Scientist: The residue that catches my eye on this target is a phenylalanine on a helix, an aromatic side chain on a protein crowded with arginines. The target is the ribonuclease P protein component from Rhodocyclales, possibly one domain of it, a protein that helps an RNA enzyme mature tRNA. The binder is a 63-residue minibinder. Here are both chains.
Target sequence: MRRAGCAWESEARSGGGAPCRIQVASDQRFRRSCRLTRPADFTGVFALRRRLASAHFQLNYRPNCCRSARLGVVVPRKLAALAVHRNLLKRICRECFRSHRAGLPECDIVFRLSSRFGRPQRVEVRAEVERLLVRLCEIPAAGSR
Starting binder sequence: DKEEFARALKEAGVLSPEAVERLYREAKSENDLIDLVMDHLQENGAPKKIKEKAMAIYIELNQ

A model of the two together, with the target as the first chain:
Amino acid sequence: MRRAGCAWESEARSGGGAPCRIQVASDQRFRRSCRLTRPADFTGVFALRRRLASAHFQLNYRPNCCRSARLGVVVPRKLAALAVHRNLLKRICRECFRSHRAGLPECDIVFRLSSRFGRPQRVEVRAEVERLLVRLCEIPAAGSR
Amino acid sequence: DKEEFARALKEAGVLSPEAVERLYREAKSENDLIDLVMDHLQENGAPKKIKEKAMAIYIELNQ
Repeated sequence: MRRAGCAWESEARSGGGAPCRIQVASDQRFRRSCRLTRPADFTGVFALRRRLASAHFQLNYRPNCCRSARLGVVVPRKLAALAVHRNLLKRICRECFRSHRAGLPECDIVFRLSSRFGRPQRVEVRAEVERLLVRLCEIPAAGSR
Repeated sequence: DKEEFARALKEAGVLSPEAVERLYREAKSENDLIDLVMDHLQENGAPKKIKEKAMAIYIELNQ
């Protein structure tokens, strides 16, 4: 029975020097431990409906137990049909996340593309993504339940 | 895309074909459809595994 508050989720991960916190404190590079990969992680973030919107992205967020921010990126094929464009958008999101990670609240974060770019320019995309991260930092208690 | 996601949901049996059809018509986009699907599954008390399967399909299609 996997009811809420199971042992693997609770205090032991927060009190024992969690790997996520240690990795964030010492390294700004994007690593597997900073990445949302499991469907359950995405489900949890989207379920809270805590969102910031820009011209082309939604930033969805949820407090986590890792003592550090983690990132997921969703780029629908209909909104970016070319793989090179999807990869560019994902790369920019990851780079911006990496650069700001130490200052981000303790949240799981999902960028989701919500409208089509015409011709995405790196500078413009980066500015939009970075502004969303700055806005997240301006929310009081974004990383608390 | 919205049509591809709806087809995958029906094939996986995550929810009834009638529910998929209804939510598909209501949804304005694939992003809207996944939001509507997750709301539907929550309202009907779907098992956590079913909700995760629906999300997995969405993530897979948008990798």
That phenylalanine is F42 of the target. What should I keep in mind as we go through the edits?

Colleague: That the labels here come from predicted interface scores, not measured affinities, and the structures are computed too. Whether any of these designs really binds is unknown. The starting binder also has no placement on the target that the model trusts, so its contacts can't be read yet. It is our parent until an edit replaces it.

Scientist: Then take D1V, in the loop at the binder's start. D1 is acidic, V1 is greasy and neutral, and I have no reliable contact for D1. How does it fare?

Colleague: It is disfavored by the calculation, by a plain margin, so the parent stands. V1 has no trustworthy placement either. A likely reason is charge: the target is strongly basic, and valine gives up a negative charge.

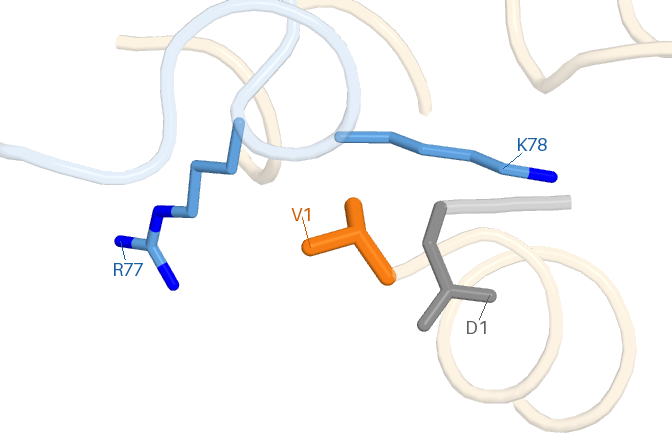
Close-up of D1V, with the old side chain gray, the new one orange and target residues R77 and K78 blue. Throughout, dashed lines are the polar contacts of just the one model drawn; the text follows the consensus of the predictions, so the two can differ.

Scientist: The next step is N31Q, in the binder's helix 3. Both side chains end in an amide, but glutamine is one carbon longer. Nothing dependable is known of what N31 touches in this parent. What happens?

Colleague: Q31 is predicted to bind more weakly, and the parent is kept. The model still finds no dependable placement, so no contact explains the drop. The extra length is the obvious suspect, since the amide is unchanged.

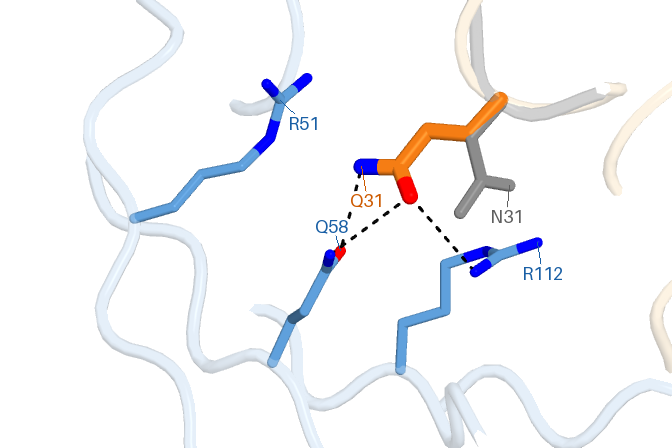
Close-up of N31Q, with the old binder laid onto the new pose and target residues R51, Q58 and R112 drawn.

Scientist: Now A56Y, in helix 4. A small methyl side chain becomes a large aromatic ring. A56 has no readable contact. Does the ring help?

Colleague: The edit is predicted to be damaging, clearly though not drastically, and A56 stays. Y56 settles into no reliable position. Its bulk may be more than this spot can hold, but that is a guess from size alone.

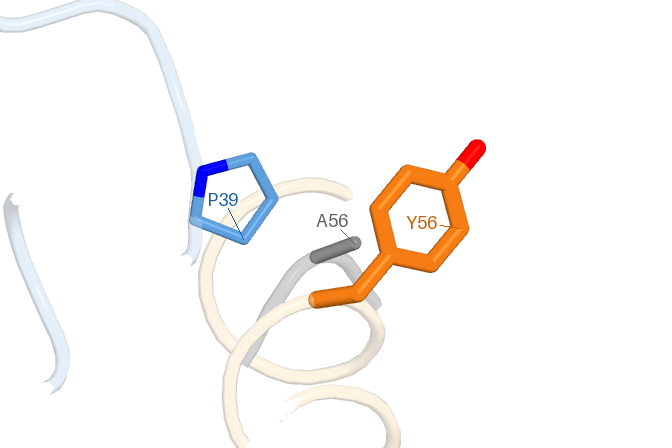
Close-up of A56Y, with target residue P39 drawn.

Scientist: D39W is in helix 3 and swaps an acid for a big, neutral aromatic. Again, D39's partners are unknown in this parent. Where does it land?

Colleague: About level: the edit is predicted to be tolerated, with no gain to justify carrying it forward. W39 has no reliable placement, so the contacts don't say why the swap makes so little difference.

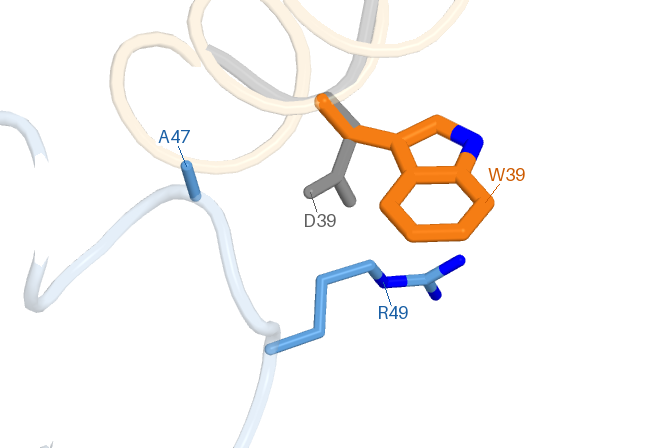
Close-up of D39W, with the old binder laid onto the new pose and target residues A47 and R49 drawn.

Scientist: Staying in helix 3, D35S replaces an acid with a small, neutral, polar side chain. D35's contacts can't be read either. What does the calculation say?

Colleague: It disfavors the edit plainly, so D35 remains. S35 brings no trusted placement. Losing a negative charge opposite an arginine-rich protein is a plausible cause.

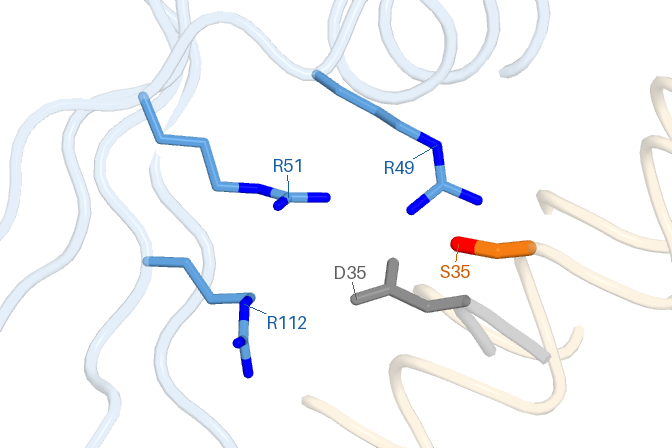
Close-up of D35S, with target residues R49, R51 and R112 drawn.

Scientist: And D35K, at the same position in the same parent? This one reverses the charge instead of removing it.

Colleague: K35 is also predicted to bind more weakly, and the parent is unchanged. There is still no placement to lean on. Serine and lysine have little in common except that neither is acidic, which fits a need for negative charge here.

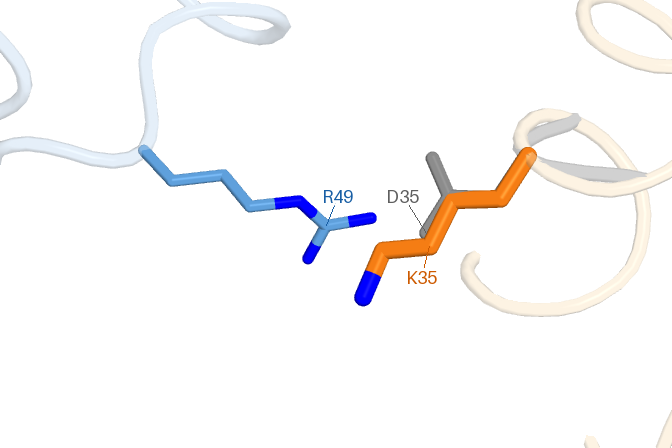
Close-up of D35K, with the old binder laid onto the new pose and target residue R49 drawn.

Scientist: E30F sits in helix 3 too, turning an acid into an aromatic. E30 has no known partner. Is the phenylalanine welcome?

Colleague: No, it is predicted to be damaging, by a plain margin, and E30 is retained. F30 has no reliable contact. The edit removes a charge and adds greasy bulk at once, so I can't say which matters.

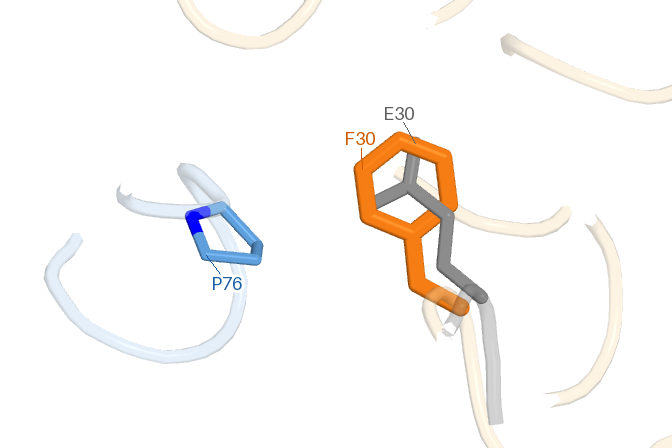
Close-up of E30F, with target residue P76 drawn.

Scientist: Back to position 31 with N31S. Serine is shorter than asparagine and carries a hydroxyl, not an amide. The parent still shows no contacts for N31. How does it do?

Colleague: The calculation disfavors it, so N31 is kept. No trusted placement appears. Glutamine is too long and serine lacks the amide, so asparagine's particular size and amide may both count.

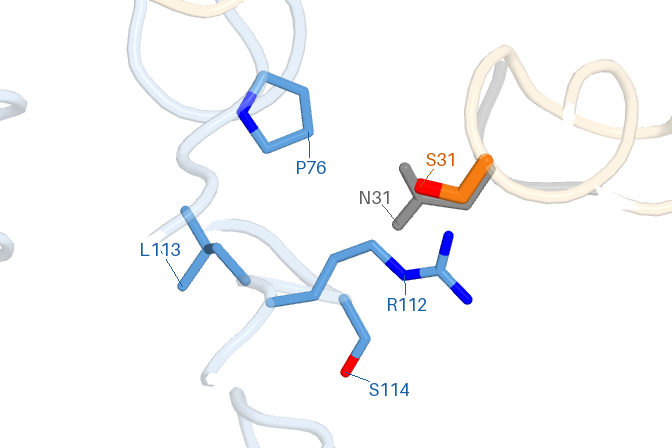
Close-up of N31S, with target residues P76, R112, L113 and S114 drawn.

Scientist: A56G, in helix 4, goes the opposite way from tyrosine and strips the side chain to nothing. A56 has no readable contact beforehand. What now?

Colleague: The edit is favored by the calculation, and G56 is carried forward into a new parent. The model now commits to a placement, with G56 lightly against the target's P39. Read with the tyrosine result, this suggests that small size suits the position.

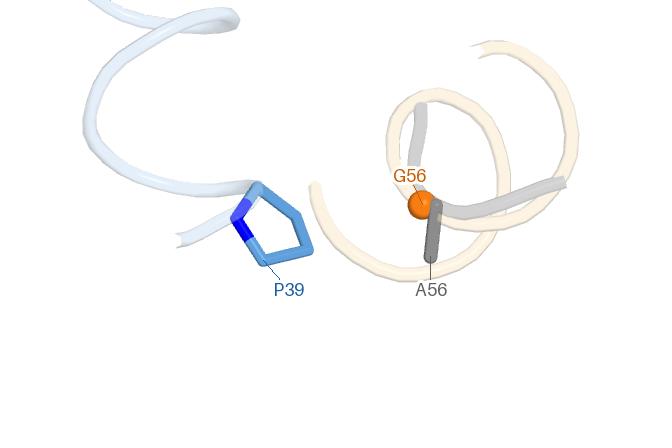
Close-up of A56G, with target residue P39 drawn.

Scientist: So contacts are readable at last. In this parent I59, in helix 4, packs against the target's F42. What does I59R do?

Colleague: It is predicted to be severely damaging, so I59 stays. The trusted placement disappears, and the contact with F42 goes with it. A charged arginine is a poor replacement for a greasy side chain against an aromatic ring.

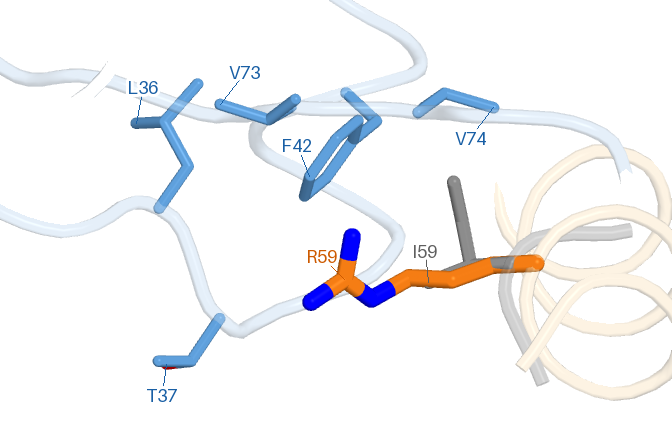
Close-up of I59R, with target residues L36, T37, F42, V73 and V74 drawn.

Scientist: K48Q is in helix 4 as well. K48 has no lasting contact with the target, and the edit trades its positive charge for a neutral amide. Does that matter?

Colleague: It does: the design is predicted to bind more tightly, by a plain step, and Q48 joins G56 in the parent. Q48 makes a slight contact with the target's T43. Dropping a positive charge beside a basic protein probably helps.

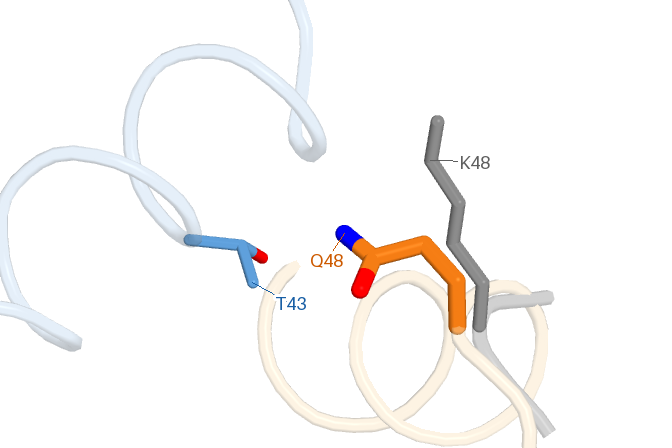
Close-up of K48Q, with target residue T43 drawn.

Scientist: Position 31 can be read now. N31 packs against the target's R112 and its side chain hydrogen-bonds to the backbone of L113. N31D keeps the size nearly the same but makes it acidic. What follows?

Colleague: A large loss: the calculation strongly disfavors D31, and the parent holds. The confident placement vanishes. An acid near R112 might sound attractive, so charge alone doesn't account for this; the amide itself seems to be needed.

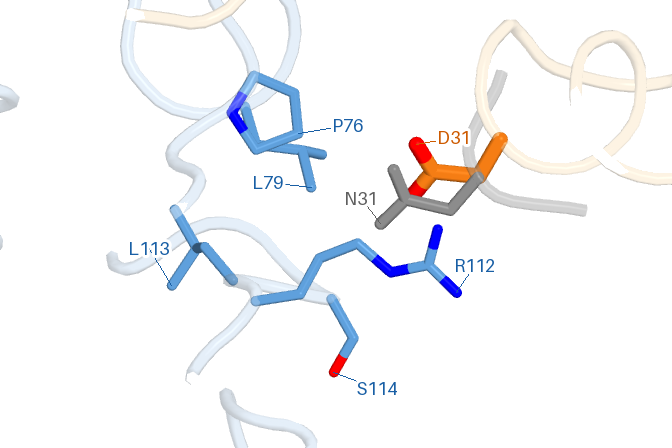
Close-up of N31D, with target residues P76, L79, R112, L113 and S114 drawn.

Scientist: D39 now shows a salt bridge with the target's R49. D39G removes the side chain altogether. What is the result?

Colleague: G39 is predicted to bind much more weakly, so D39 stays. It has no lasting contact with the target. Elsewhere, D1 no longer packs on K78, while the backbone of Q63 gains a hydrogen bond to K90. Losing the charge that pairs with R49 is the likeliest cause.

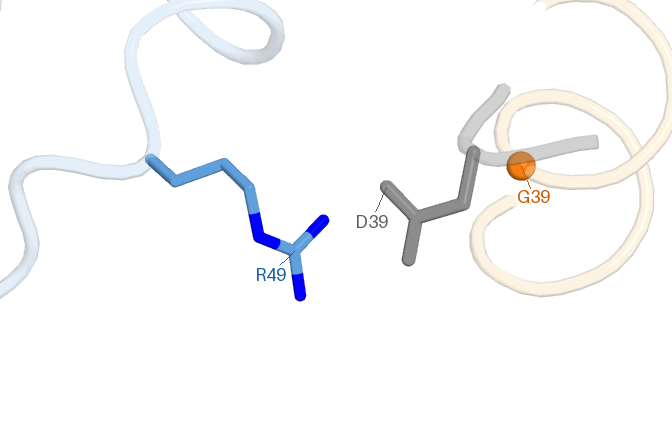
Close-up of D39G, with target residue R49 drawn.

Scientist: K49R, in helix 4, exchanges one positive side chain for another. K49 has no steady partner on the target. Any effect?

Colleague: Essentially none. The edit is predicted to be tolerated, and K49 is kept. R49 of the binder finds no steady partner either, and D1's packing on K78 is lost. With the charge unchanged and no contact at stake, a level result is unsurprising.

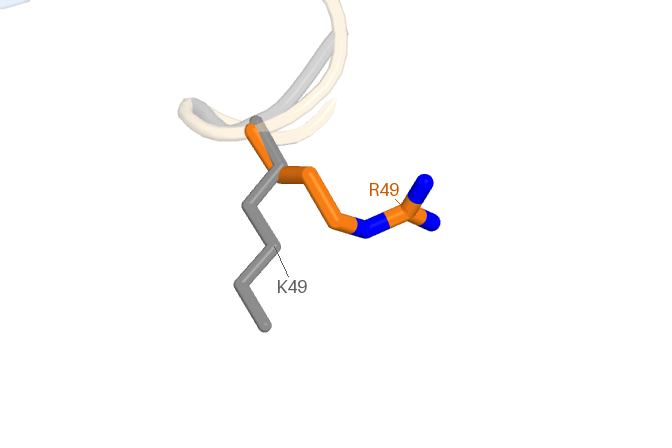
Close-up of K49R, with no target residue close enough to be drawn.

Scientist: E52, also in helix 4, packs against the target's A40. E52A cuts it back to a methyl group. How is that judged?

Colleague: Harshly: the edit is predicted to be very damaging, and E52 remains. A52 only grazes P39, A40 and T43. The short side chain probably covers too little of the surface, though the lost negative charge could contribute.

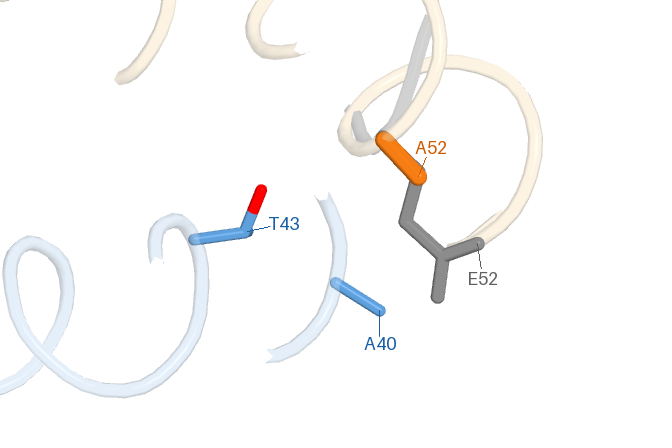
Close-up of E52A, with target residues A40 and T43 drawn.

Scientist: D39E returns to the salt bridge with the target's R49. The acid is kept and lengthened by one carbon. Better, worse or level?

Colleague: Level, so the calculation neither favors nor disfavors it and D39 is kept. E39 retains the salt bridge and also packs against R49. Keeping the negative charge plausibly explains why little changes.

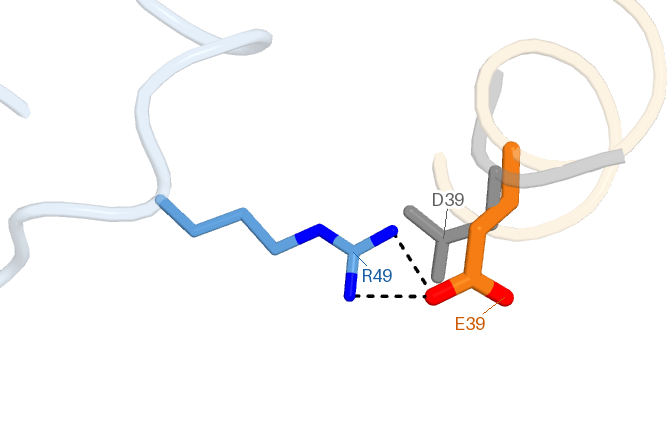
Close-up of D39E, with target residue R49 drawn.

Scientist: I59L revisits the residue that packs on F42. Leucine is as greasy as isoleucine and the same size, but branches differently. Does the shape matter?

Colleague: Very much: L59 is strongly favored by the calculation and enters the parent beside G56 and Q48. It packs on both P39 and F42, and Q48 now hydrogen-bonds to T43. Leucine's shape apparently fits this greasy patch better.

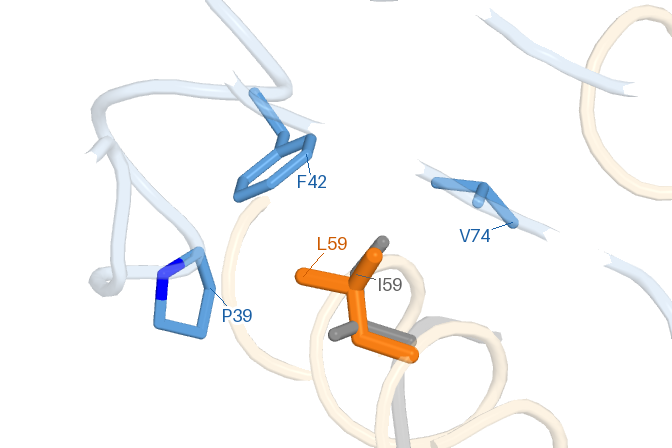
Close-up of I59L, with target residues P39, F42 and V74 drawn.

Scientist: K49R again, this time in the L59 parent. K49 still has no steady contact. Does the new background change the verdict?

Colleague: It doesn't. The edit is predicted to be tolerated, about even with the parent, and K49 stays. Neither side chain holds a steady contact, which fits the indifference.

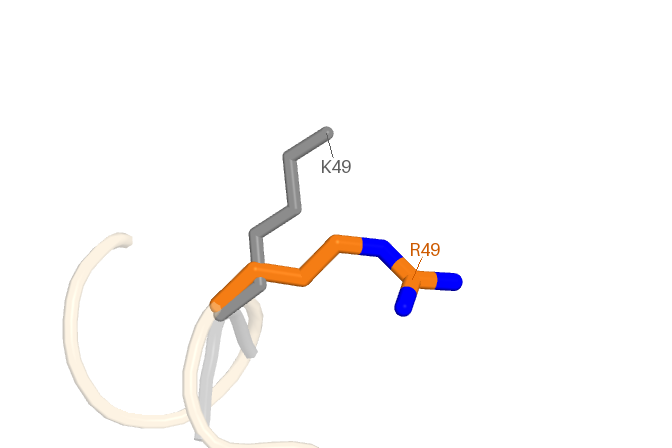
Close-up of K49R in the L59 parent, with no target residue close enough to be drawn.

Scientist: Which design stands at the end, and how does it compare with the start?

Colleague: The parent carrying A56G, K48Q and I59L, which is predicted to bind far more tightly than the starting binder, through an interface the model is confident about.
Final binder sequence: DKEEFARALKEAGVLSPEAVERLYREAKSENDLIDLVMDHLQENGAPQKIKEKAMGIYLELNQ

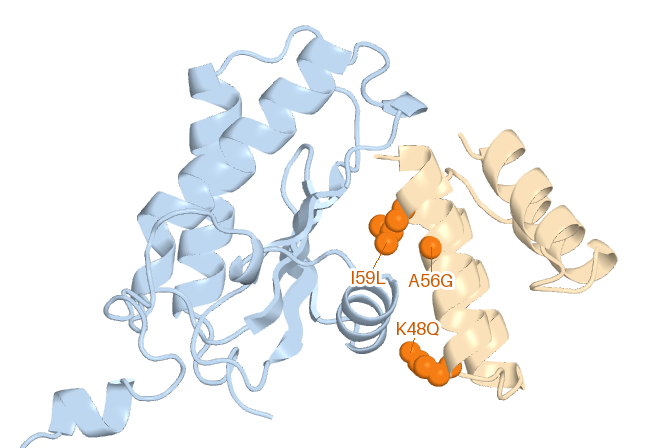
The whole final complex, with the target pale blue, the binder pale orange and the side chains that differ from the start as orange spheres.

Scientist: So what does this target want from a binder?

Colleague: The predictions favor greasy side chains over its P39 and F42. L59 does this best, isoleucine is weaker and arginine fails. M55 packs there too, also reaching T43 and F46, but no edit tests it. Beside them, position 56 favors glycine and disfavors tyrosine.

Around the target's arginines, they favor acids. D35 forms salt bridges with R51 and R112, and its backbone hydrogen-bonds to R49; serine and lysine both do worse. At 39, aspartate and glutamate are equally good partners for R49 and glycine is poor, though tryptophan's level result in the unplaced starting binder leaves some doubt.

Position 31 favors asparagine over glutamine, serine and aspartate, so both its size and its amide deserve keeping. E52 is worth its length against A40, and at 48 a neutral glutamine that reaches T43 is preferred to lysine. Position 49 accepts either lysine or arginine. What to avoid, then, is bulk at 56, charge at 59, and the loss of the acid at 35.